An arginine in a loop near the target's N-terminus marked one end of the binding site, with an isoleucine beside it. From there the site ran across exposed strands to an acidic loop. The target was an HTH arsR-type domain-containing protein from Actinomycetes, and the binder was a helical minibinder of 64 residues. Nothing was measured experimentally; all structures and binding outcomes were computational predictions.

Target sequence: MAARITTERITDHPDADAITLQGVLDALVDPVRRSIVRQLAKAPEDIACGTFDITVSRSTGTHHFKVLRQAGIIRQYYIGTSKMNTLRTDDLDQAFPGLLTAIVDAAARES

Starting binder: SYSDEQIEEAVVNNPHAISLFARFMRFRNRHGGPSDAVDEAYISKLSPEDAALVRAMKRYAGLD

Folding the sequences together gives this model.
Amino acid sequence: MAARITTERITDHPDADAITLQGVLDALVDPVRRSIVRQLAKAPEDIACGTFDITVSRSTGTHHFKVLRQAGIIRQYYIGTSKMNTLRTDDLDQAFPGLLTAIVDAAARES
Amino acid sequence: SYSDEQIEEAVVNNPHAISLFARFMRFRNRHGGPSDAVDEAYISKLSPEDAALVRAMKRYAGLD
Repeated sequence: MAARITTERITDHPDADAITLQGVLDALVDPVRRSIVRQLAKAPEDIACGTFDITVSRSTGTHHFKVLRQAGIIRQYYIGTSKMNTLRTDDLDQAFPGLLTAIVDAAARES
Repeated sequence: SYSDEQIEEAVVNNPHAISLFARFMRFRNRHGGPSDAVDEAYISKLSPEDAALVRAMKRYAGLD
């Protein structure tokens, strides 16, 4: 059985210098993905895929997390069987200063 | 002090351990990615018991 806490099972996170503005903006077109990002920004801890406050099927949720991961917005890892999500805040702030904060603030007004 | 089996049990059955590690991971990923100095800035502020648990989970996860 694989290690119960690992980032090595998930290999398609882009390097920080491969994150593009177009990729980030494309990933954030969808309001469910903006909601996921807002929830991560507010939480005191990383969040498991199944515990987000989003109203979508499990397969639709899995797609959303993959899009965010491949864009470089989140990093994923496991704790036990739980697939955890964290914002790549420092990487995004270095690449696009102020962008993440502006998106989070705007997403708060959507709800 | 924690065996691999104890950590494997904790990540399934111990909500405190799970939450503690999820908070640690949020901190480390928010502050420039993997760095022992970043990790110790967080861990050194925990109680000795919590610090020991986070260090054990970090080692178990291969994040050292």

At the start, binder helices 1 and 4 met target Arg4 and Ile5, while helix 2 lay along target Glu45, Asp46, Tyr77 and Ile79. Each round made one or two swaps in the incumbent, the best design so far.

## Round 1: Met25Val/Tyr60Ile

Per the model, binding after Met25Val/Tyr60Ile moved downward, and the start remained the incumbent. Binder Met25 had rested on target Tyr77, while binder Tyr60 had covered target Arg4 and Ile5 and hydrogen-bonded to the Arg4 backbone. The variant could not be placed reliably. Valine may have been too short to reach the tyrosine ring, but neither swap was tested alone.

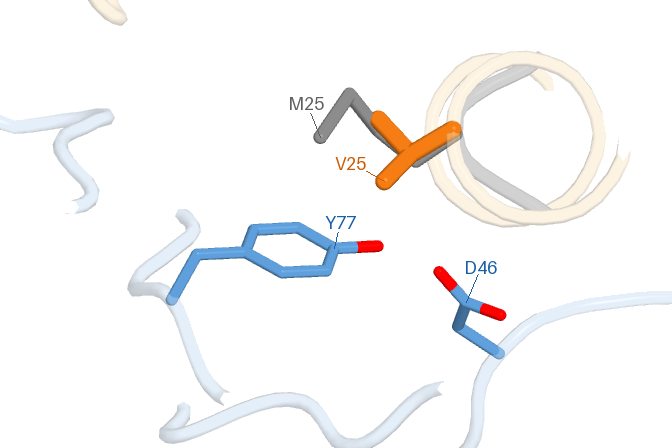
Met25Val laid onto the earlier pose, with the old side chain gray, the new one orange, and target Asp46 and Tyr77 blue. In every panel, a dashed line is a polar contact in that particular model; the text counts only contacts that most of the models share.

## Round 2: Met57Tyr

With Met57Tyr installed in helix 4, the design was predicted to be a superior binder, and the swap was kept. Methionine had leaned on target Ile5, whereas tyrosine only grazed target Tyr78 and Ile79. Binder Asn29 gained a hydrogen bond to target Asp46, but other packing on target Arg4 and Ile5 was lost. These contacts did not clearly explain the gain.

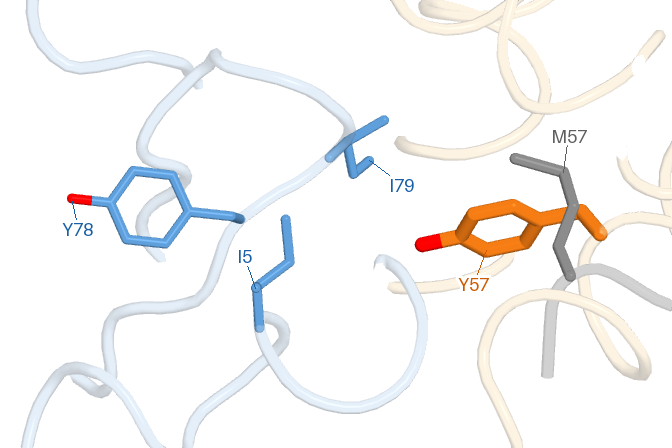
Met57Tyr with target Ile5, Tyr78 and Ile79.

## Round 3: Met25Gly/Gly62Phe

When Met25Gly/Gly62Phe was introduced into the incumbent, predicted binding was greatly weakened, and the pair was dropped. Glycine removed the side chain that had met target Tyr77, while phenylalanine added bulk at a binder loop position that had only brushed target Ala3. No trustworthy pose emerged, and either change could have been responsible.

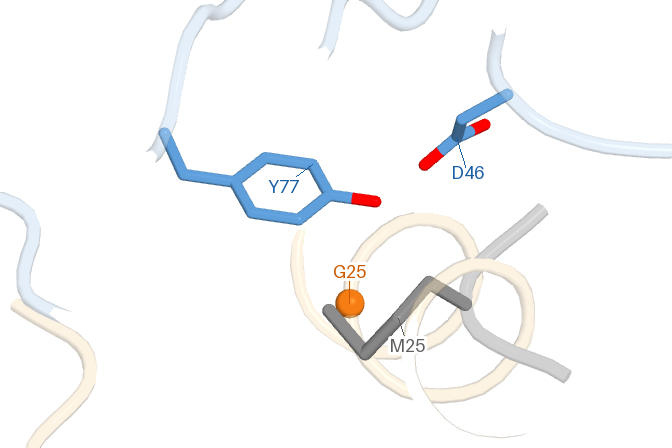
Met25Gly with target Asp46 and Tyr77.

## Round 4: Tyr60Thr

Against the target, Tyr60Thr made for a better predicted binder, which became the incumbent. Binder Tyr60 had by then settled against target Ala2. Threonine instead packed against target Ile5, and its backbone hydrogen-bonded to the backbones of target Arg4 and Ile5. Binder Asp4 and Glu5 also gained salt bridges to target Arg4. The smaller side chain probably let the target's N-terminal loop draw close, bringing its arginine within reach of the acidic helix 1.

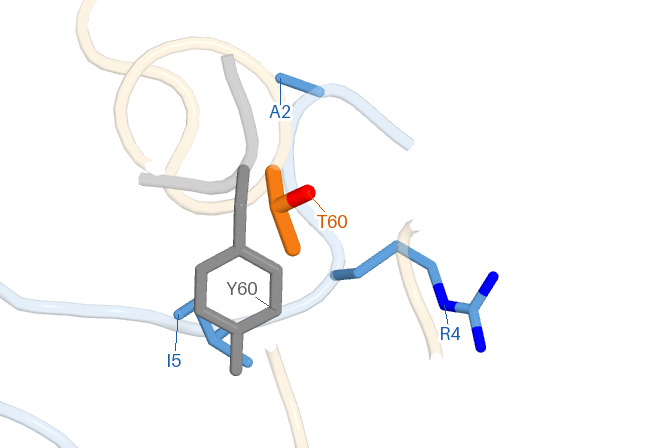
Tyr60Thr with target Ala2, Arg4 and Ile5.

## Round 5: Met25Arg

Modelled binding after Met25Arg fell far below the incumbent's, so methionine stayed. The original side chain had lain against target Tyr77, and the variant had no dependable pose. A flexible, nonpolar methionine suits an aromatic face, whereas arginine may have brought a charge that was costly to bury, particularly near target Arg75.

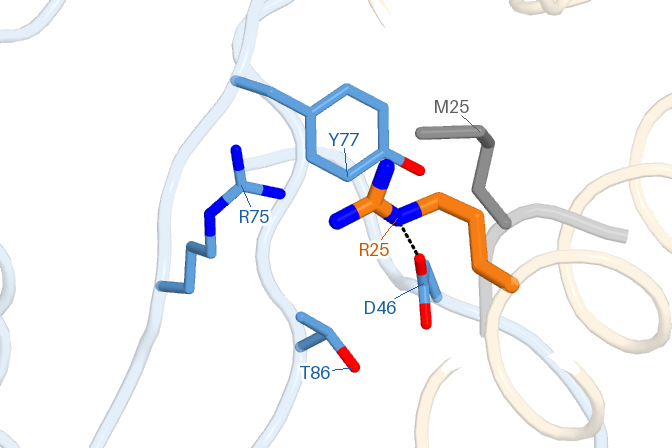
Met25Arg with target Asp46, Arg75, Tyr77 and Thr86.

## Round 6: Glu8Asp

With Glu8Asp in helix 1, the binder was computed to be far inferior and was set aside. Glutamate had packed against target Arg4 and Ile5 and formed a salt bridge with the arginine. Aspartate instead met target Met1 and hydrogen-bonded to the backbone of target Ala2, and binder Glu5 lost its salt bridge too. Since the charge was unchanged, the shorter reach was the likely cause.

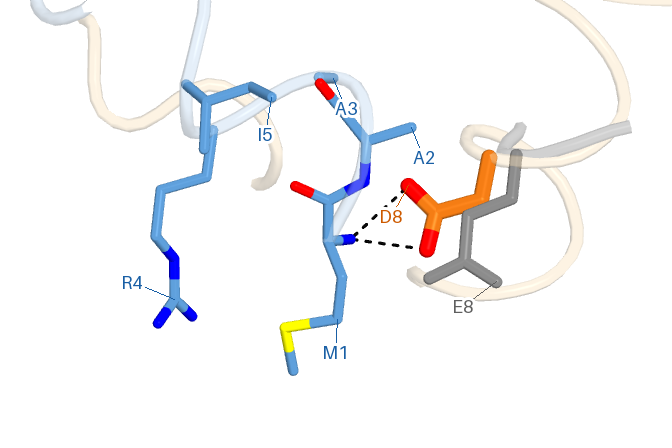
Glu8Asp with target Met1, Ala2, Arg4 and Ile5.

## Round 7: Asn29His

Introducing Asn29His into helix 2 sharply weakened predicted binding, and asparagine was retained. It had rested on target Thr86; histidine kept that contact and added target Arg75 and Tyr77. However, binder Ala22 lost its contacts with target Glu45 and Asp46, and binder Arg26 lost a hydrogen bond to the backbone of target Ala41. The ring may have levered the helix away from the acidic loop.

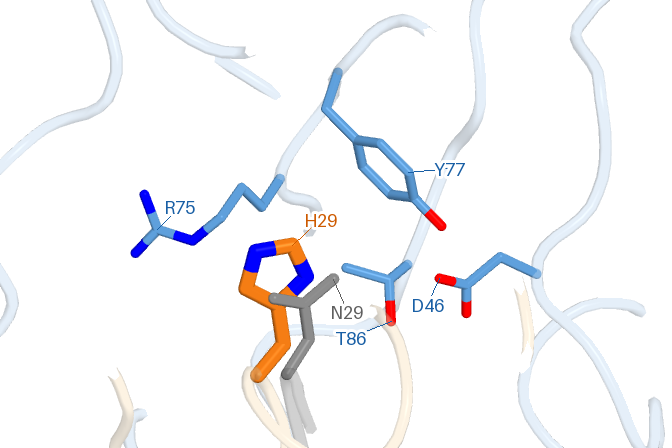
Asn29His with target Asp46, Arg75, Tyr77 and Thr86.

## Round 8: Ala22Arg

Ala22Arg made for a far worse binder in the prediction and was not kept. Binder Ala22 had sat against target Glu45, close enough for a backbone-to-backbone hydrogen bond with target Asp46. The model found no convincing placement for the variant. Although arginine complemented the loop's charge, there was probably no room for it.

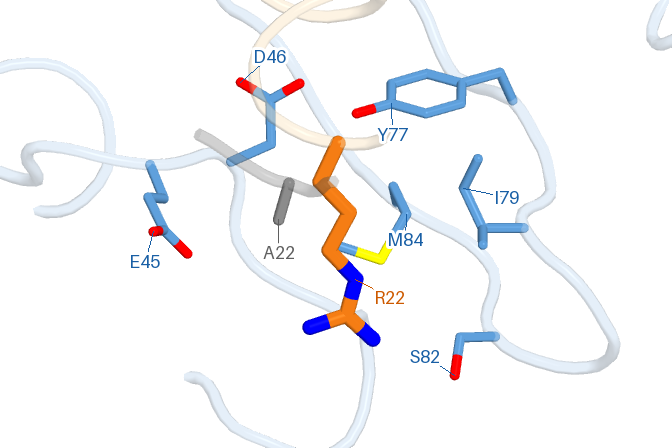
Ala22Arg with target Glu45, Asp46, Tyr77, Ile79 and Met84.

## Round 9: Ala61Val

Per the model, Ala61Val sent binding steeply downward, leaving the incumbent unchanged. Alanine in helix 4 had touched target Ile5, and valine reached both Ile5 and target Thr7. Meanwhile, target Arg4 lost its backbone bond with binder Thr60 and its salt bridge with binder Asp4. Binder Tyr57, which had come to rest on target Ile5, lost that contact. The branched side chain seemed to push the target's loop out of position.

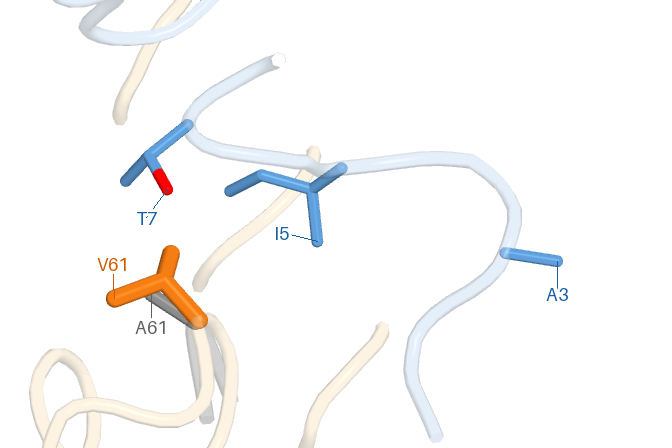
Ala61Val with target Ala3, Ile5 and Thr7.

## Round 10: Ser19Ala/Ala22Tyr

With Ser19Ala/Ala22Tyr installed, the binder was expected to be far inferior, and both swaps were discarded. The first removed the hydroxyl of a serine that had hydrogen-bonded to target Glu45. The second put a large ring where helix 2 closely approached target Glu45 and Asp46. No reliable complex was obtained. Crowding would fit the Ala22Arg result, though the lost serine may also have mattered.

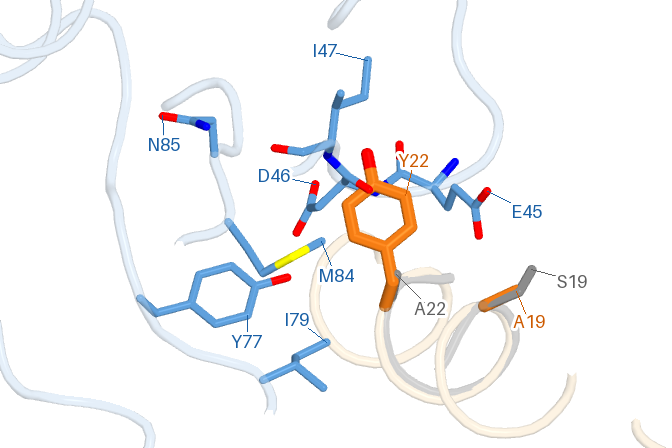
Ser19Ala/Ala22Tyr laid onto the earlier pose, with target Glu45, Asp46, Tyr77 and Met84.

## Round 11: Phe21Val/Ala61Ser

When Phe21Val/Ala61Ser entered the incumbent, computed binding was much weakened, and neither swap was kept. Valine packed against target Ile79, which phenylalanine had only skimmed, but serine gave up alanine's hold on target Ile5. Binder Val11 lost target Ile5 and Ile79, and new contacts from binder Arg23 and Tyr57 did not compensate. A polar serine may have suited the isoleucine poorly, although its effect was not isolated.

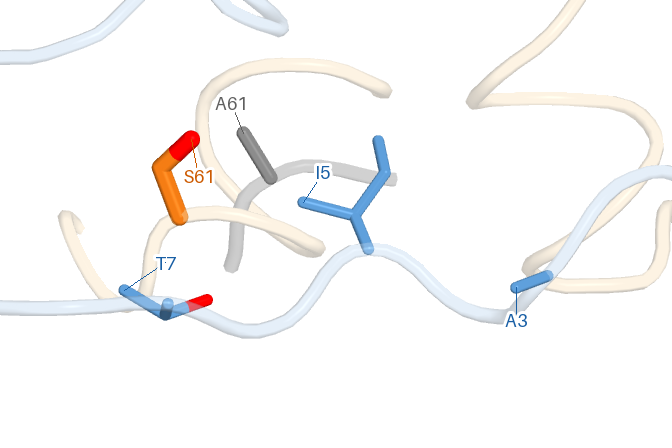
Ala61Ser with target Ala3, Ile5 and Thr7.

## Round 12: Arg26Asn/Arg30His

Against the target, Arg26Asn/Arg30His made for a better modelled binder, and both swaps were carried forward. The two helix 2 arginines had reached the target backbone, Arg26 at Ala41 and Ala43, and Arg30 at Leu40. Binder Asn26 kept the packing on target Pro44 and Glu45 and hydrogen-bonded to target Asp46. Binder His30 hydrogen-bonded to target Thr86 and the backbone of target Leu87.

Some contacts went, including the bond from binder Gly32 to target Asp90. Shorter polar side chains may have bonded with less loss of flexibility, but the credit belonged to the pair.

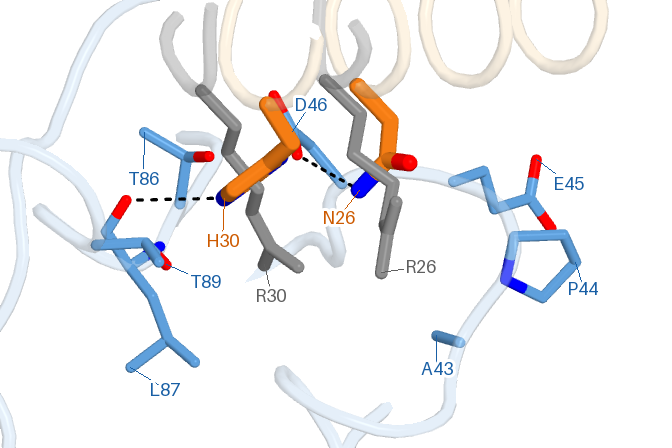
Arg26Asn/Arg30His with target Pro44, Glu45, Asp46, Thr86 and Leu87.

## Round 13: Val11Met/Thr60Tyr

Predicted binding after Val11Met/Thr60Tyr moved downward, so the incumbent stood. Methionine in helix 1 kept valine's contacts with target Ile79 and Gly80 but lost target Ile5. Tyrosine scarcely reached that residue and lacked threonine's backbone bonds, and the salt bridges from binder Asp4 and Glu5 disappeared. This resembled round 4 in reverse, pointing to the tyrosine without clearing the methionine.

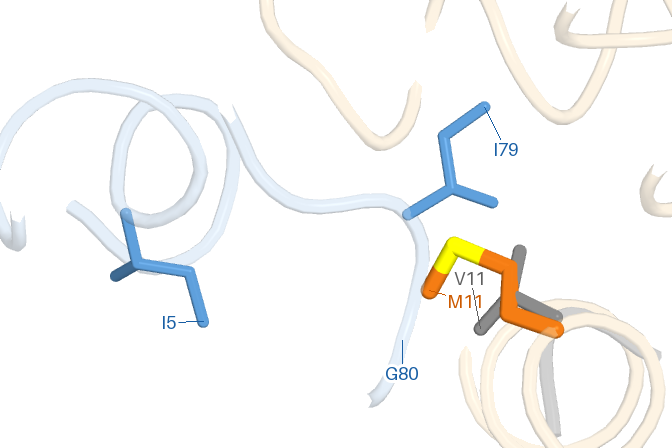
Val11Met with target Ile5, Ile79 and Gly80.

## Round 14: Gly62Leu

With Gly62Leu in its C-terminal loop, the binder was predicted to be far inferior, and glycine stayed. Glycine had lightly touched target Ala3, while leucine found no lasting partner. Binder Glu5 and Glu8 both lost their salt bridges to target Arg4. The effect looked indirect: glycine may have allowed a backbone shape or clearance that leucine, like phenylalanine earlier, could not.

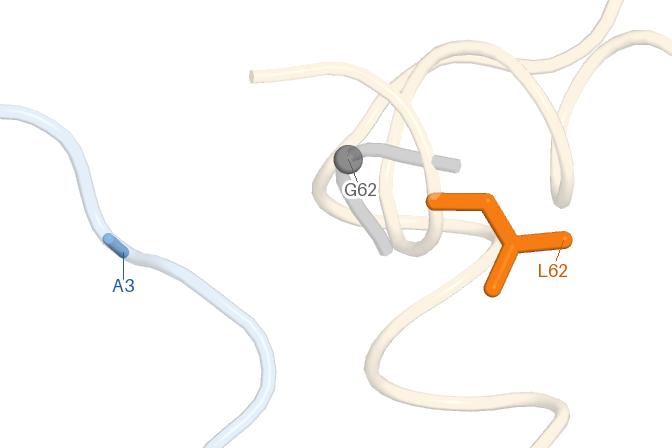
Gly62Leu with target Ala3.

## Round 15: Asn29Leu

When Asn29Leu was introduced, modelled binding was severely weakened, and the swap was dropped. Leucine could not replace asparagine's hydrogen bond to target Asp46 and lay against target Arg75 and Tyr77 instead. The binder shifted, gaining polar contacts along helix 2 but losing the salt bridges from its Asp4 and Glu5 to target Arg4. As with histidine, new packing on the strand apparently came at the expense of the wider fit.

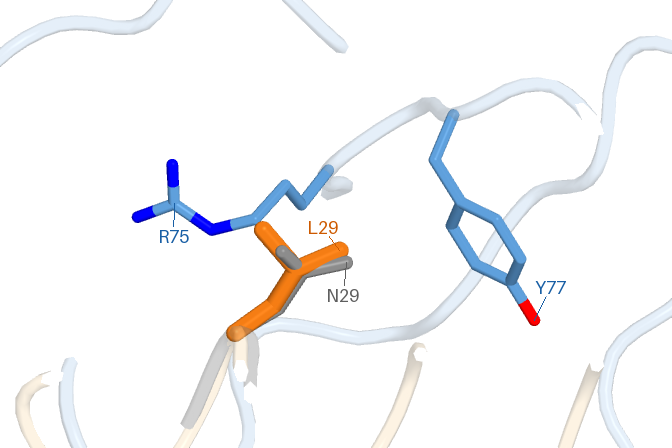
Asn29Leu with target Arg75 and Tyr77, the old binder laid onto the new pose.

## Round 16: His30Tyr

His30Tyr made for a far worse predicted binder, so histidine remained. It had hydrogen-bonded to target Thr86 and the backbone of target Leu87, but the variant's pose was too uncertain to read. Tyrosine's long, rigid side chain perhaps could neither match histidine's bonding geometry nor bend away as the earlier arginine could.

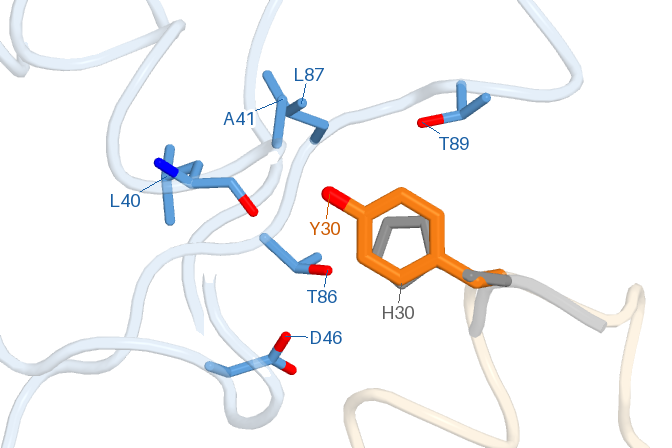
His30Tyr laid onto the earlier pose, with target Leu40, Asp46, Thr86 and Leu87.

## Round 17: Ile18Phe/Ser19Arg

Per the model, binding after Ile18Phe/Ser19Arg dropped far below the incumbent's, and the pair was rejected. Isoleucine had made only glancing contact with target Ile79, whereas phenylalanine covered target Ile79, Ser82 and Met84. Arginine replaced serine's hydrogen bond to target Glu45 with a salt bridge. Yet binder Glu5 lost its bridge to target Arg4, and binder Glu8 left target Ile5. Added bulk on helix 2 may have displaced helix 1, though neither swap could be singled out.

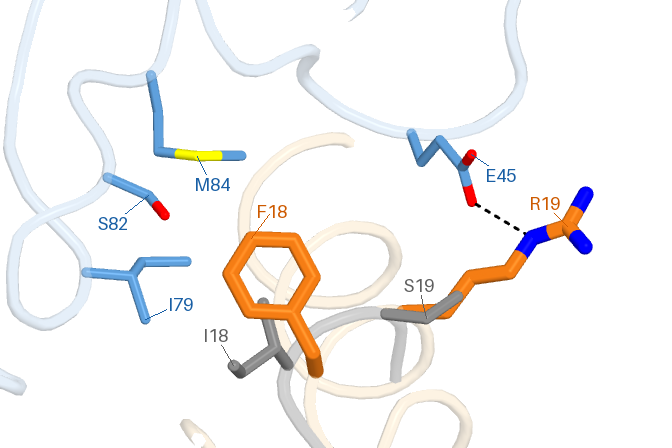
Ile18Phe/Ser19Arg with target Glu45, Ile79, Ser82 and Met84.

## The resulting design

The best variant was the round 12 incumbent, carrying Arg26Asn/Arg30His/Met57Tyr/Tyr60Thr. It was predicted to bind far better than the start, with a confidently modelled interface.

Final binder: SYSDEQIEEAVVNNPHAISLFARFMNFRNHHGGPSDAVDEAYISKLSPEDAALVRAYKRTAGLD

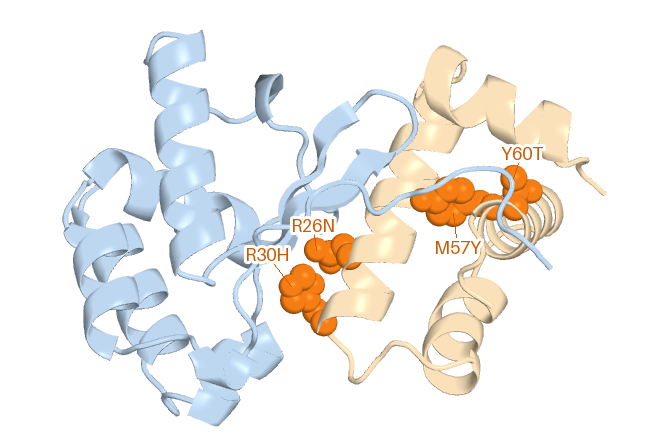
The final complex, with the target pale blue, the binder pale orange, and side chains that differ from the start as orange spheres.

## What the predictions favored

Around target Arg4 and Ile5, the predictions favored acidic side chains at binder positions 4, 5 and 8, with glutamate's length at 8. Binder Thr60 paired with the target backbone, while binder Val11, Tyr57 and Ala61 provided packing for the isoleucine. Alanine at binder position 61 and glycine at 62 outperformed every larger replacement tried.

Along binder helix 2, they favored a small Ala22 against the acidic loop, a long nonpolar Met25 on target Tyr77, and compact hydrogen-bonding side chains: Ser19 for target Glu45, Asn26 and Asn29 for target Asp46, and His30 for target Thr86 and Leu87.

They disfavored added bulk at binder positions 22, 29, 61 and 62, tyrosine at 30 or 60, and arginine or, less certainly, a short side chain at 25. Extra local contacts repeatedly came with weaker predicted binding when the hold on target Arg4 or the acidic loop was loosened.